The target was a prophage protein from Enterobacteriaceae.

Target sequence: MQKNEPKIVADGYSTEEIYAWMKQKISASRMLDAAFTERELLKHALEDCESRIEELTNSSALELSTAKDTSSHCAVDERTYKDIQVIIYLLKKPTGNAKRDEENAALADMYSTALKSGKVVGFISDDAPGVIEARKALGQIS

Starting minibinder sequence: MTEEEYKKYADKAGEILAEVFKEHLGSSGVSNTMLIMDDPDYELTIVVEVDGKKISTRSRVRKKN

The two are predicted to dock like this:
Amino acid sequence: MQKNEPKIVADGYSTEEIYAWMKQKISASRMLDAAFTERELLKHALEDCESRIEELTNSSALELSTAKDTSSHCAVDERTYKDIQVIIYLLKKPTGNAKRDEENAALADMYSTALKSGKVVGFISDDAPGVIEARKALGQIS
Amino acid sequence: MTEEEYKKYADKAGEILAEVFKEHLGSSGVSNTMLIMDDPDYELTIVVEVDGKKISTRSRVRKKN
């Protein structure tokens, strides 16, 4: 006697409707698993951000310390530092319009300030032509 | 500055970044950046996301107190 086989009771539905419903549930379950994975990645990123805040708070409390100790350790990670420097470089490029140049330079100064305090995140693609030019000019690549 | 003035500034900054990224990233470029300005009364968040030809900007001003 077969005892452990599950049964589905779905009066008023065709076999095809039941099958389609089950496929939708399986698909939703897989998307839910992917969302849990994404949540774990975001929790790690938040933990990293909170660790950086703690380190920057300590560095700020040492106003008598040298900027050298804070620049290598607590501002941002190496990749973020490099990518934000590229953004600053691109903002500082002449546009042929003095008003745009002034506005771009003001934003570049804000990015520089935010970089020192770690209040900036981001990345930029390595393979973009403008980025390659910027990285070469900044000495980040040969 | 008022909250509305900060919002206008943050929106302008997003437009500036979007123009610069559009000019230099090409059709295959990807960028995502977030800038948080730490003002005594307000926190400004500017997010610009670039994925090839699609550029998305948003900004938020949040009162700290």
């Amino acid at each position: 006697m077969q005892k452990n086989e599950p049964k589905i009771v779905a009066d008023g539905y065709s076999t095809e409707e039941i099958y389609a419903w089950m496929k939708q549930k399986i698909s939703a379950s897989r998307m839910l698993d992917a969302a849990f994975t994404e949540r774990e990645l975001l929790k790690h990123a938040l933990e990293d951000c909170e660790s950086r805040i703690e380190e920057l708070t300590n560095s700020s409390a040492l106003e008598l310390s040298t900027a050298k100790d804070t620049s290598s350790h607590c501002a941002v990670d190496e990749r973020t530092y490099k990518d934000i420097q590229v953004i600053i470089y691109l903002l500082k490029k002449p546009t042929g319009n003095a008003k745009r140049d002034e506005e771009n330079a003001a934003l570049a100064d804000m990015y520089s300030t935010a970089l020192k305090s770690g209040k900036v995140v981001g990345f930029i693609s390595d393979d973009a032509p403008g980025v390659i030019e910027a990285r070469k000019a900044l000495g980040q690549i040969s | 500055m008022t909250e509305e003035e900060y919002k206008k500034y943050a929106d302008k900054a997003g437009e500036i970044l979007a123009e610069v990224f559009k000019e230099h990233l090409g059709s295959s470029g990807v960028s995502n950046t977030m800038l948080i300005m730490d003002d005594p009364d307000y926190e400004l968040t500017i997010v610009v996301e670039v994925d090839g030809k699609k550029i998305s900007t948003r900004s938020r001003v949040r009162k700290k107190n």

All structures were computed rather than measured, and every verdict on binding is a prediction drawn from a modeled interface.

## Trial 1: Ser31

With serine 31 mutated to arginine, the binder ended up with weaker predicted binding than the start. In the binder's first strand, serine had rested against target Ile124 and hydrogen-bonded to the backbone of target Phe123. Arginine only grazed Phe123, and binder Val30 lost its backbone hydrogen bond to target Ser125, suggesting that the long side chain disturbed the pairing of binder and target strands.

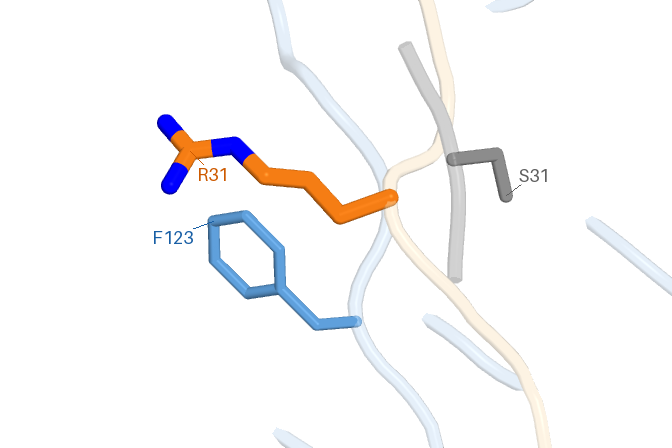
Serine 31 to arginine beside target Phe123, with the old side chain gray, the new one orange and the target blue. Throughout, dashed lines are the polar contacts of just the one model drawn; some don't hold up in repeat predictions, and the text doesn't count them.

## Trial 2: Glu19 and Glu23

Introduced together, glutamate 19 to histidine and glutamate 23 to phenylalanine were a severe setback for predicted binding. Both glutamates, one in the first helix and one just beyond it, had formed salt bridges with target Arg100. The variant could not be placed reliably, perhaps because that arginine had lost its negative partners.

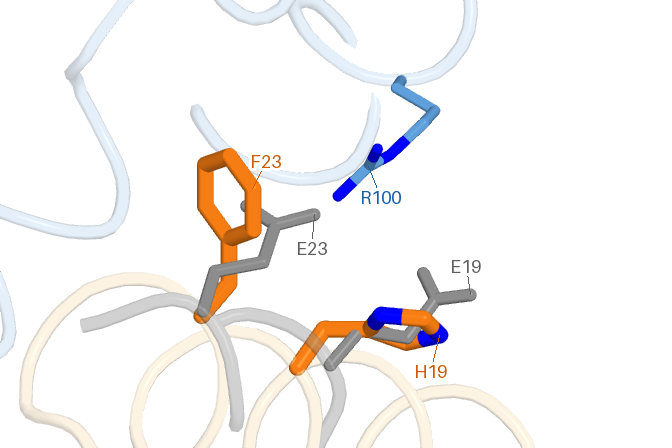
Glutamate 19 to histidine and glutamate 23 to phenylalanine, overlaid on the earlier pose near target Arg100.

## Trial 3: Ile16 and Ser28

Set against the running best, the variant with isoleucine 16 to valine and serine 28 to valine was far inferior in computed binding. Ile16 had reached from the helix to target Glu103, Asn104 and Leu107, whereas Ser28 had no steady partner. Shorter valine may have left a gap, but no dependable complex emerged to confirm this.

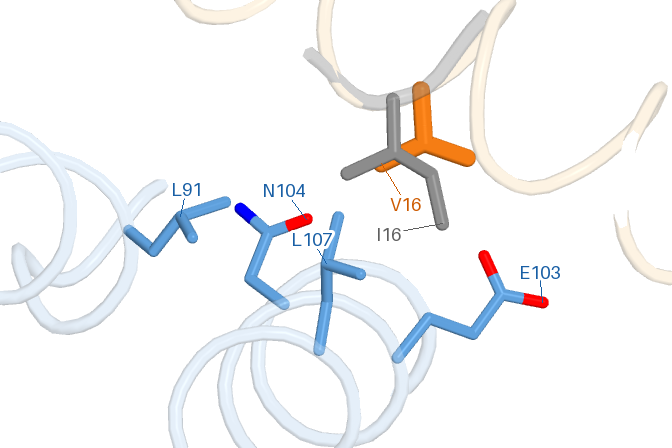
Isoleucine 16 to valine on the earlier pose, among target Leu91, Glu103, Asn104 and Leu107.

## Trial 4: Phe21 and Leu35

The variant with phenylalanine 21 to methionine and leucine 35 to valine showed greatly reduced predicted binding. Helical Phe21 had leaned on target Ile87, and Leu35, in the strand, on target Met110, Tyr111 and Val120. Poorer filling of these hydrophobic surfaces was plausible, although the new arrangement was uncertain.

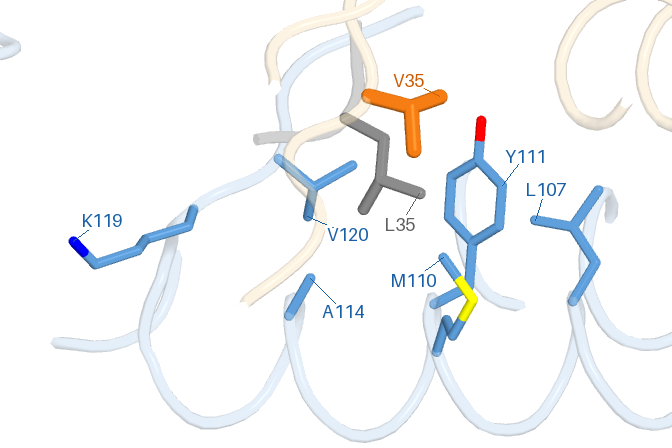
Leucine 35 to valine on the earlier pose, near target Met110, Tyr111 and Val120.

## Trial 5: Asn32

The asparagine 32 to phenylalanine variant was predicted to bind better and became the running best. This strand position kept its backbone hydrogen bond and packing with target Phe123, while the ring also reached target Val121. Covering these nonpolar side chains probably suited phenylalanine more than a polar amide. Elsewhere, binder Ser31 replaced Val30 in bonding to the backbone of target Ser125, and the helix lost some packing.

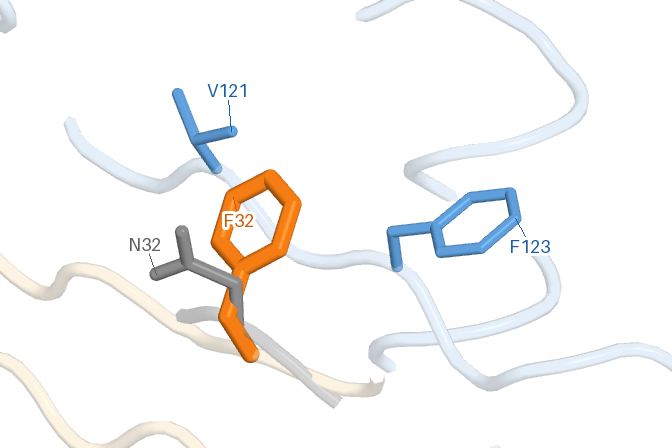
Asparagine 32 to phenylalanine beside target Val121 and Phe123.

## Trial 6: Phe21 and Ile36

For phenylalanine 21 to tyrosine with isoleucine 36 to valine, the prediction was badly impaired binding. Phe21 had touched target Ile87, while loop residue Ile36 had held target Lys119 through packing and a backbone hydrogen bond. Burying a hydroxyl or trimming the loop contact could have been costly, but no trustworthy pose distinguished these explanations.

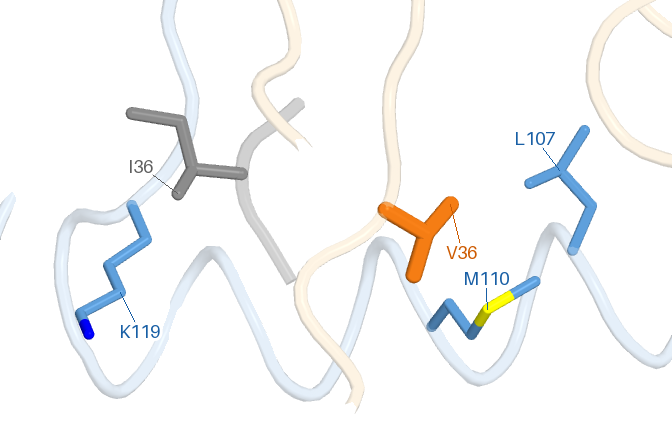
Isoleucine 36 to valine on the earlier pose, with target Leu107, Met110 and Lys119.

## Trial 7: Gly29

As for glycine 29 to asparagine, modeled binding ended up much worse. Glycine, early in the strand, had just brushed target Ser125. Asparagine made a backbone hydrogen bond to target Asp126, but the binder shifted, and its strand lost contacts with target Ser125, Ile87 and Val120 while its helix gained packing on target Leu91. Glycine's small size or backbone freedom may have helped seat the strand.

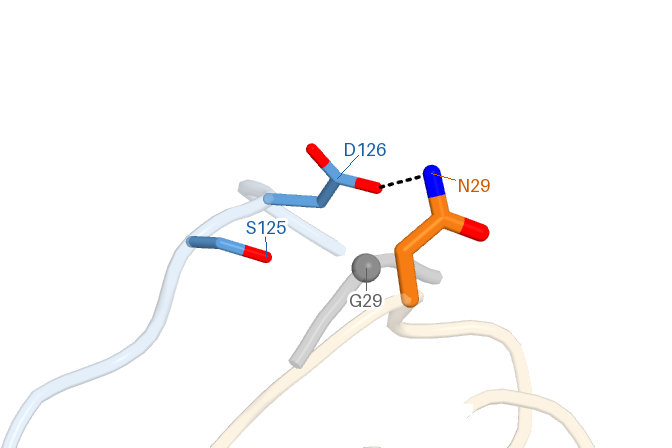
Glycine 29 to asparagine near target Ser125 and Asp126.

## Trial 8: Tyr9 and Val20

In this binder, tyrosine 9 to phenylalanine with valine 20 to proline was a major predicted setback. These helix residues had lain against target Met110 and Leu90, respectively. The variant's placement was unresolved; proline, lacking the amide hydrogen needed within a helix, was the likelier cause.

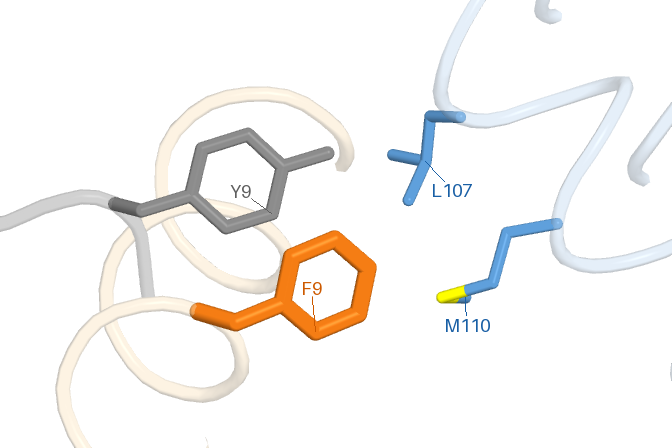
Tyrosine 9 to phenylalanine beside target Leu107 and Met110.

## Trial 9: His24 and Thr33

Compared with the running best, histidine 24 to glutamine plus threonine 33 to leucine gave far inferior predicted binding. His24, in the loop after the helix, had touched target Leu90. Strand residue Thr33 had met target Ile87 and hydrogen-bonded to target Tyr111 and the Val121 backbone. Leucine's side chain cannot make such bonds, which may partly explain why no convincing complex formed.

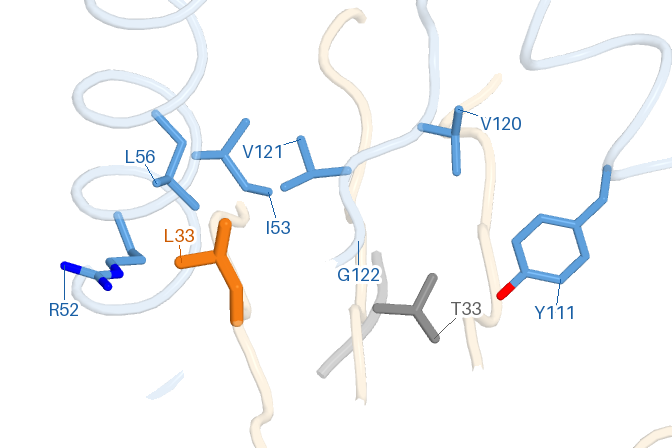
Threonine 33 to leucine on the earlier pose, near target Tyr111, Val120 and Val121.

## Trial 10: Phe21 and Ser31

The variant with phenylalanine 21 to leucine and serine 31 to alanine showed improved predicted binding, and both mutations were carried forward. Where phenylalanine had pressed on target Ile87, leucine only skimmed target Ile87, Leu90 and Ile124. Alanine kept serine's contact with Ile124 but gave up its hydrogen bond to target Ser125.

The binder shifted: Leu17 and Val20 met target Leu91, Val30 regained its backbone bond to Ser125, and Phe32 left target Val121. The smaller side chains may have let helix and strand settle more favorably, though neither mutation could be credited alone.

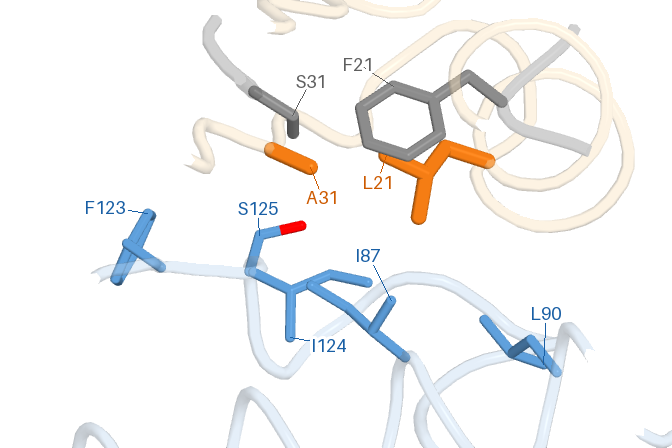
Phenylalanine 21 to leucine and serine 31 to alanine, with target Ile87, Leu90, Ile124 and Ser125.

## Trial 11: His24 and Thr33

The variant with histidine 24 to methionine and threonine 33 to methionine was expected to bind much worse. His24 had by then engaged target Leu90 and Lys93 and shared a backbone hydrogen bond with target Gly130, while Thr33 retained its hydrogen bonds. No reliable pose resulted, possibly because a larger nonpolar group again displaced threonine's hydroxyl, or because the loop needed histidine.

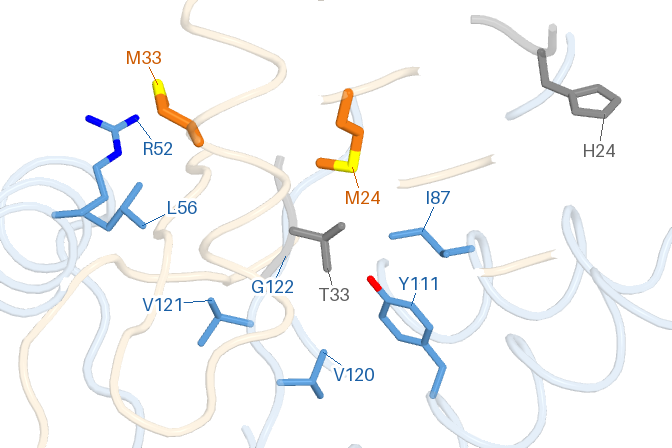
Histidine 24 and threonine 33, each to methionine, on the earlier pose with target Ile87, Tyr111 and Val121.

## Trial 12: Ala31 and Met34

Modeling of alanine 31 to glycine with methionine 34 to proline indicated severely impaired binding and left the complex undefined. Glycine removed the methyl group that had touched target Ile124. Met34 had paired with the backbone of target Val121, and proline, unable to donate a backbone hydrogen bond, probably disrupted that pairing.

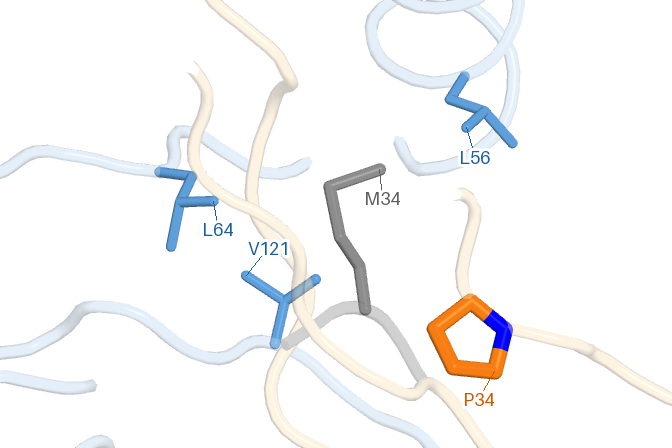
Methionine 34 to proline on the earlier pose, near target Leu56, Leu64 and Val121.

## Trial 13: Met34 and Met37

With methionine 34 to leucine and methionine 37 to proline, predicted binding ended up better, giving a new running best. Leu34 preserved the backbone bond to target Val121. In the following loop, Met37 had rested on target Met110, whereas proline merely grazed target Lys119.

As the binder moved, its Ala13, Ile16 and Leu21 gained contacts with target Leu107, Asn104 and Leu90, respectively, while contacts with target Glu103 and Lys93 disappeared. A stiffer loop may have favored this seating, but the mutations were not tested separately.

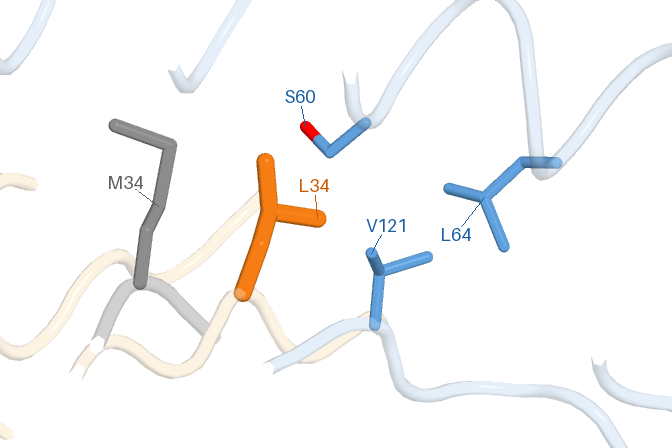
Methionine 34 to leucine with target Ser60, Leu64 and Val121.

## Trial 14: Leu17 and His24

Introduced together, leucine 17 to phenylalanine and histidine 24 to asparagine dealt a heavy blow to computed binding. Helical Leu17 had nestled among target Leu91, Leu107 and Tyr111, and His24 against target Leu90 and Gly130. Crowding at the first site or lost coverage at the second remained conjecture without a credible pose.

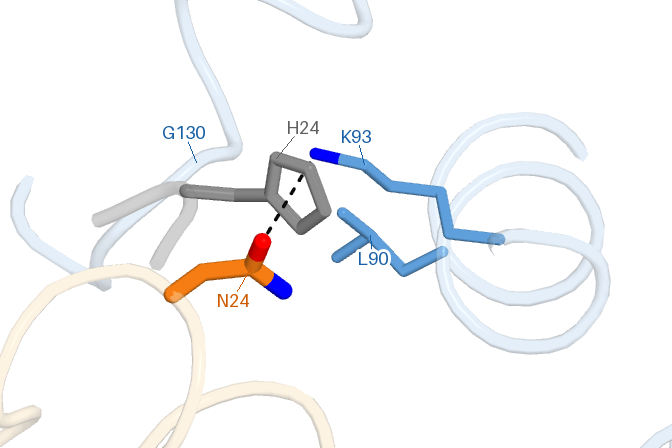
Histidine 24 to asparagine beside target Leu90, Lys93 and Gly130.

## Trial 15: Glu49

Against the running best, the glutamate 49 to tyrosine variant was far inferior in predicted binding. Neither residue at this second-strand position touched the target consistently. Binder Lys12 even regained a salt bridge with target Glu103, and Val30 its packing on target Phe123, so the contacts did not explain the result.

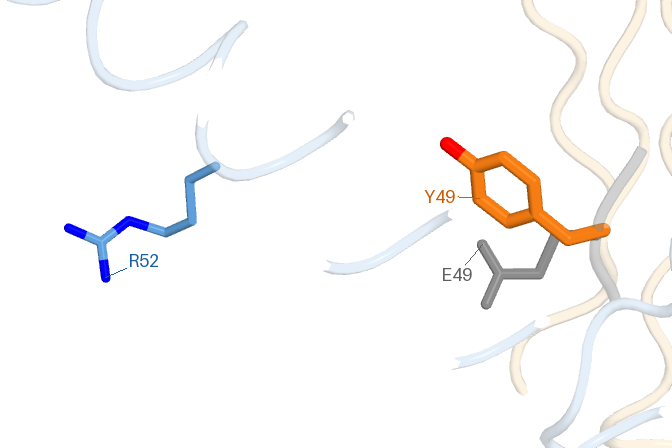
Glutamate 49 to tyrosine, shown with target Arg52.

## Trial 16: Leu17 and Val30

The variant with leucine 17 to serine and valine 30 to asparagine showed sharply reduced modeled binding. Serine exchanged leucine's hydrophobic packing for a hydrogen bond to target Tyr111, while Asn30 kept the backbone pairing with target Ser125. The binder shifted and lost helix contacts at Ala13, Ile16 and Leu21, suggesting that a small polar residue could not anchor the helix.

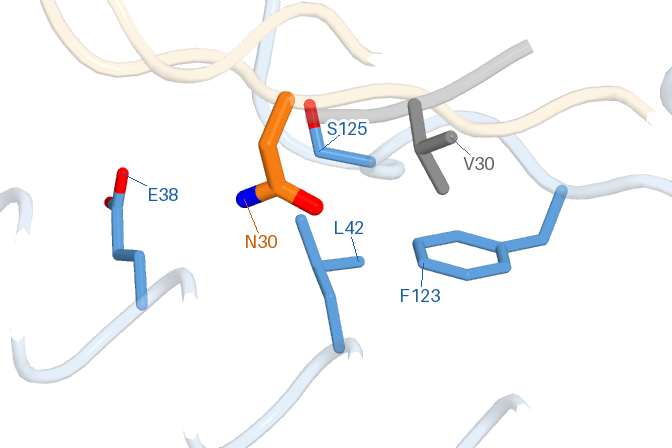
Valine 30 to asparagine with target Glu38, Leu42, Phe123 and Ser125.

## Trial 17: Gly29 and Val30

The variant with glycine 29 to leucine and valine 30 to threonine was predicted to bind far worse. Leucine gained packing on target Ile124 and Ala128, and threonine on target Phe123. However, binder Leu21 and Leu25 lost target Leu90 and Ile124, respectively, and His24 lost its bond to target Gly130. A side chain at position 29 again seemed to buy local contacts at the expense of others.

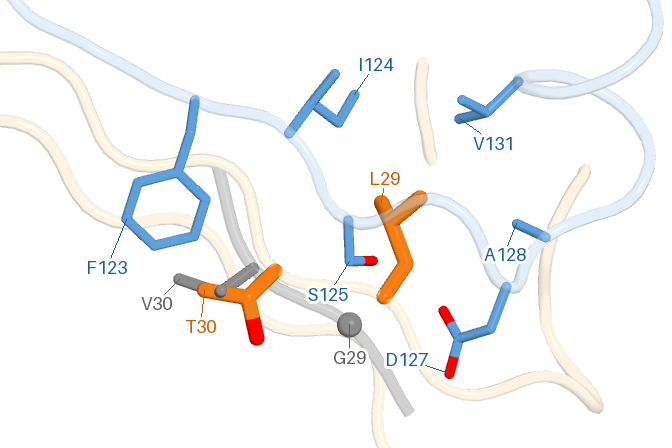
Glycine 29 to leucine and valine 30 to threonine near target Phe123, Ile124, Ser125 and Ala128.

## Trial 18: Leu34 and Leu35

For leucine 34 to tyrosine with leucine 35 to glutamine, the computed result was greatly impaired binding, with no clear placement. Leu34 had paired with target Val121, and Leu35 had covered target Met110, Tyr111 and Val120. Polar glutamine probably suited that patch poorly, although tyrosine's bulk could also have contributed.

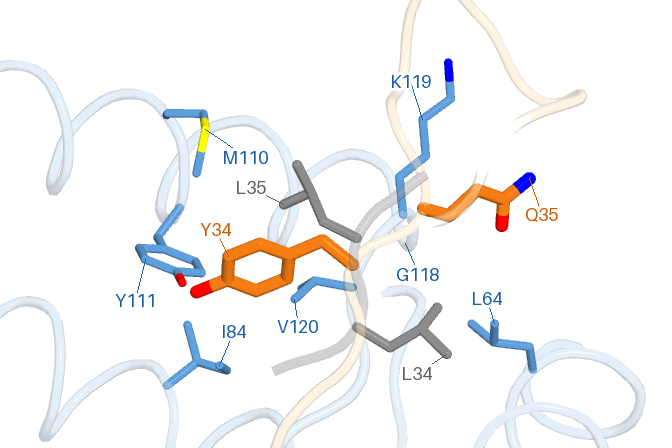
Leucine 34 to tyrosine and leucine 35 to glutamine on the earlier pose, near target Leu64, Met110, Tyr111 and Val120.

## Trial 19: His24

As for histidine 24 to threonine, predicted binding ended up much weaker, and the pose was indeterminate. Histidine had fitted against target Leu90 and Gly130, bonding to the latter through its backbone. This mutation isolated the position, suggesting that short, branched threonine could not reproduce the ring's packing or the loop's shape.

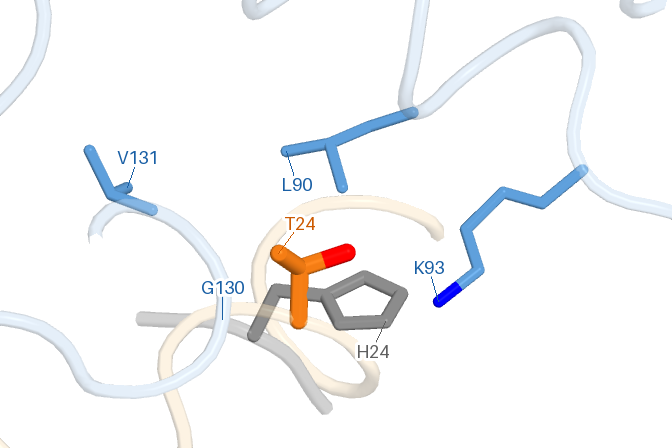
Histidine 24 to threonine on the earlier pose, with target Leu90, Lys93, Gly130 and Val131.

## What the predictions favored

The best design came from trial 13 and had far better predicted binding than the start, with a confidently modeled interface. It carried phenylalanine 21 to leucine, serine 31 to alanine, asparagine 32 to phenylalanine, methionine 34 to leucine and methionine 37 to proline.

Final sequence: MTEEEYKKYADKAGEILAEVLKEHLGSSGVAFTLLIPDDPDYELTIVVEVDGKKISTRSRVRKKN

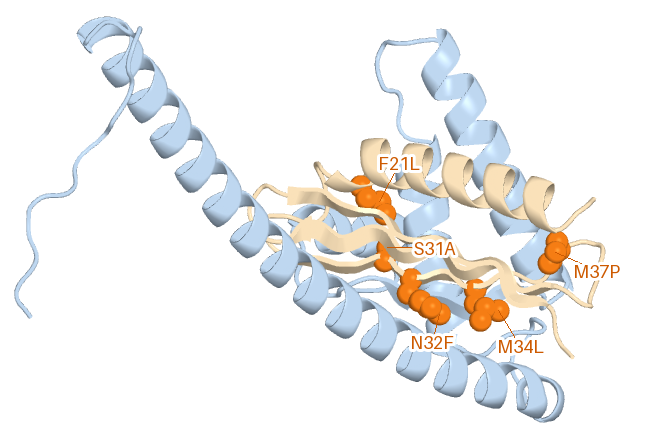
The final complex, with the target pale blue, the binder pale orange and the mutated side chains as orange spheres.

The predictions favored a hydrophobic helix face, with binder Tyr9, Ala13, Ile16, Leu17, Val20 and Leu21 covering target Leu90, Leu91, Leu107, Met110 and Tyr111. Beside it, binder residues 30, 32, 34 and 36 paired through their backbones with target Ser125, Phe123, Val121 and Lys119. The preferred strand had a small residue at 31, an aromatic ring at 32, hydrogen-bonding threonine at 33 and leucines at 34 and 35, preceded by histidine at 24 and glycine at 29.

Single mutations argued against arginine at binder position 31, against replacing His24 or Gly29, and, for unclear reasons, against tyrosine at 49. Paired mutations warned less specifically against polar residues at 17 and 35, removing both glutamates near target Arg100, and proline within the helix or paired strand, although the loop accommodated it at 37.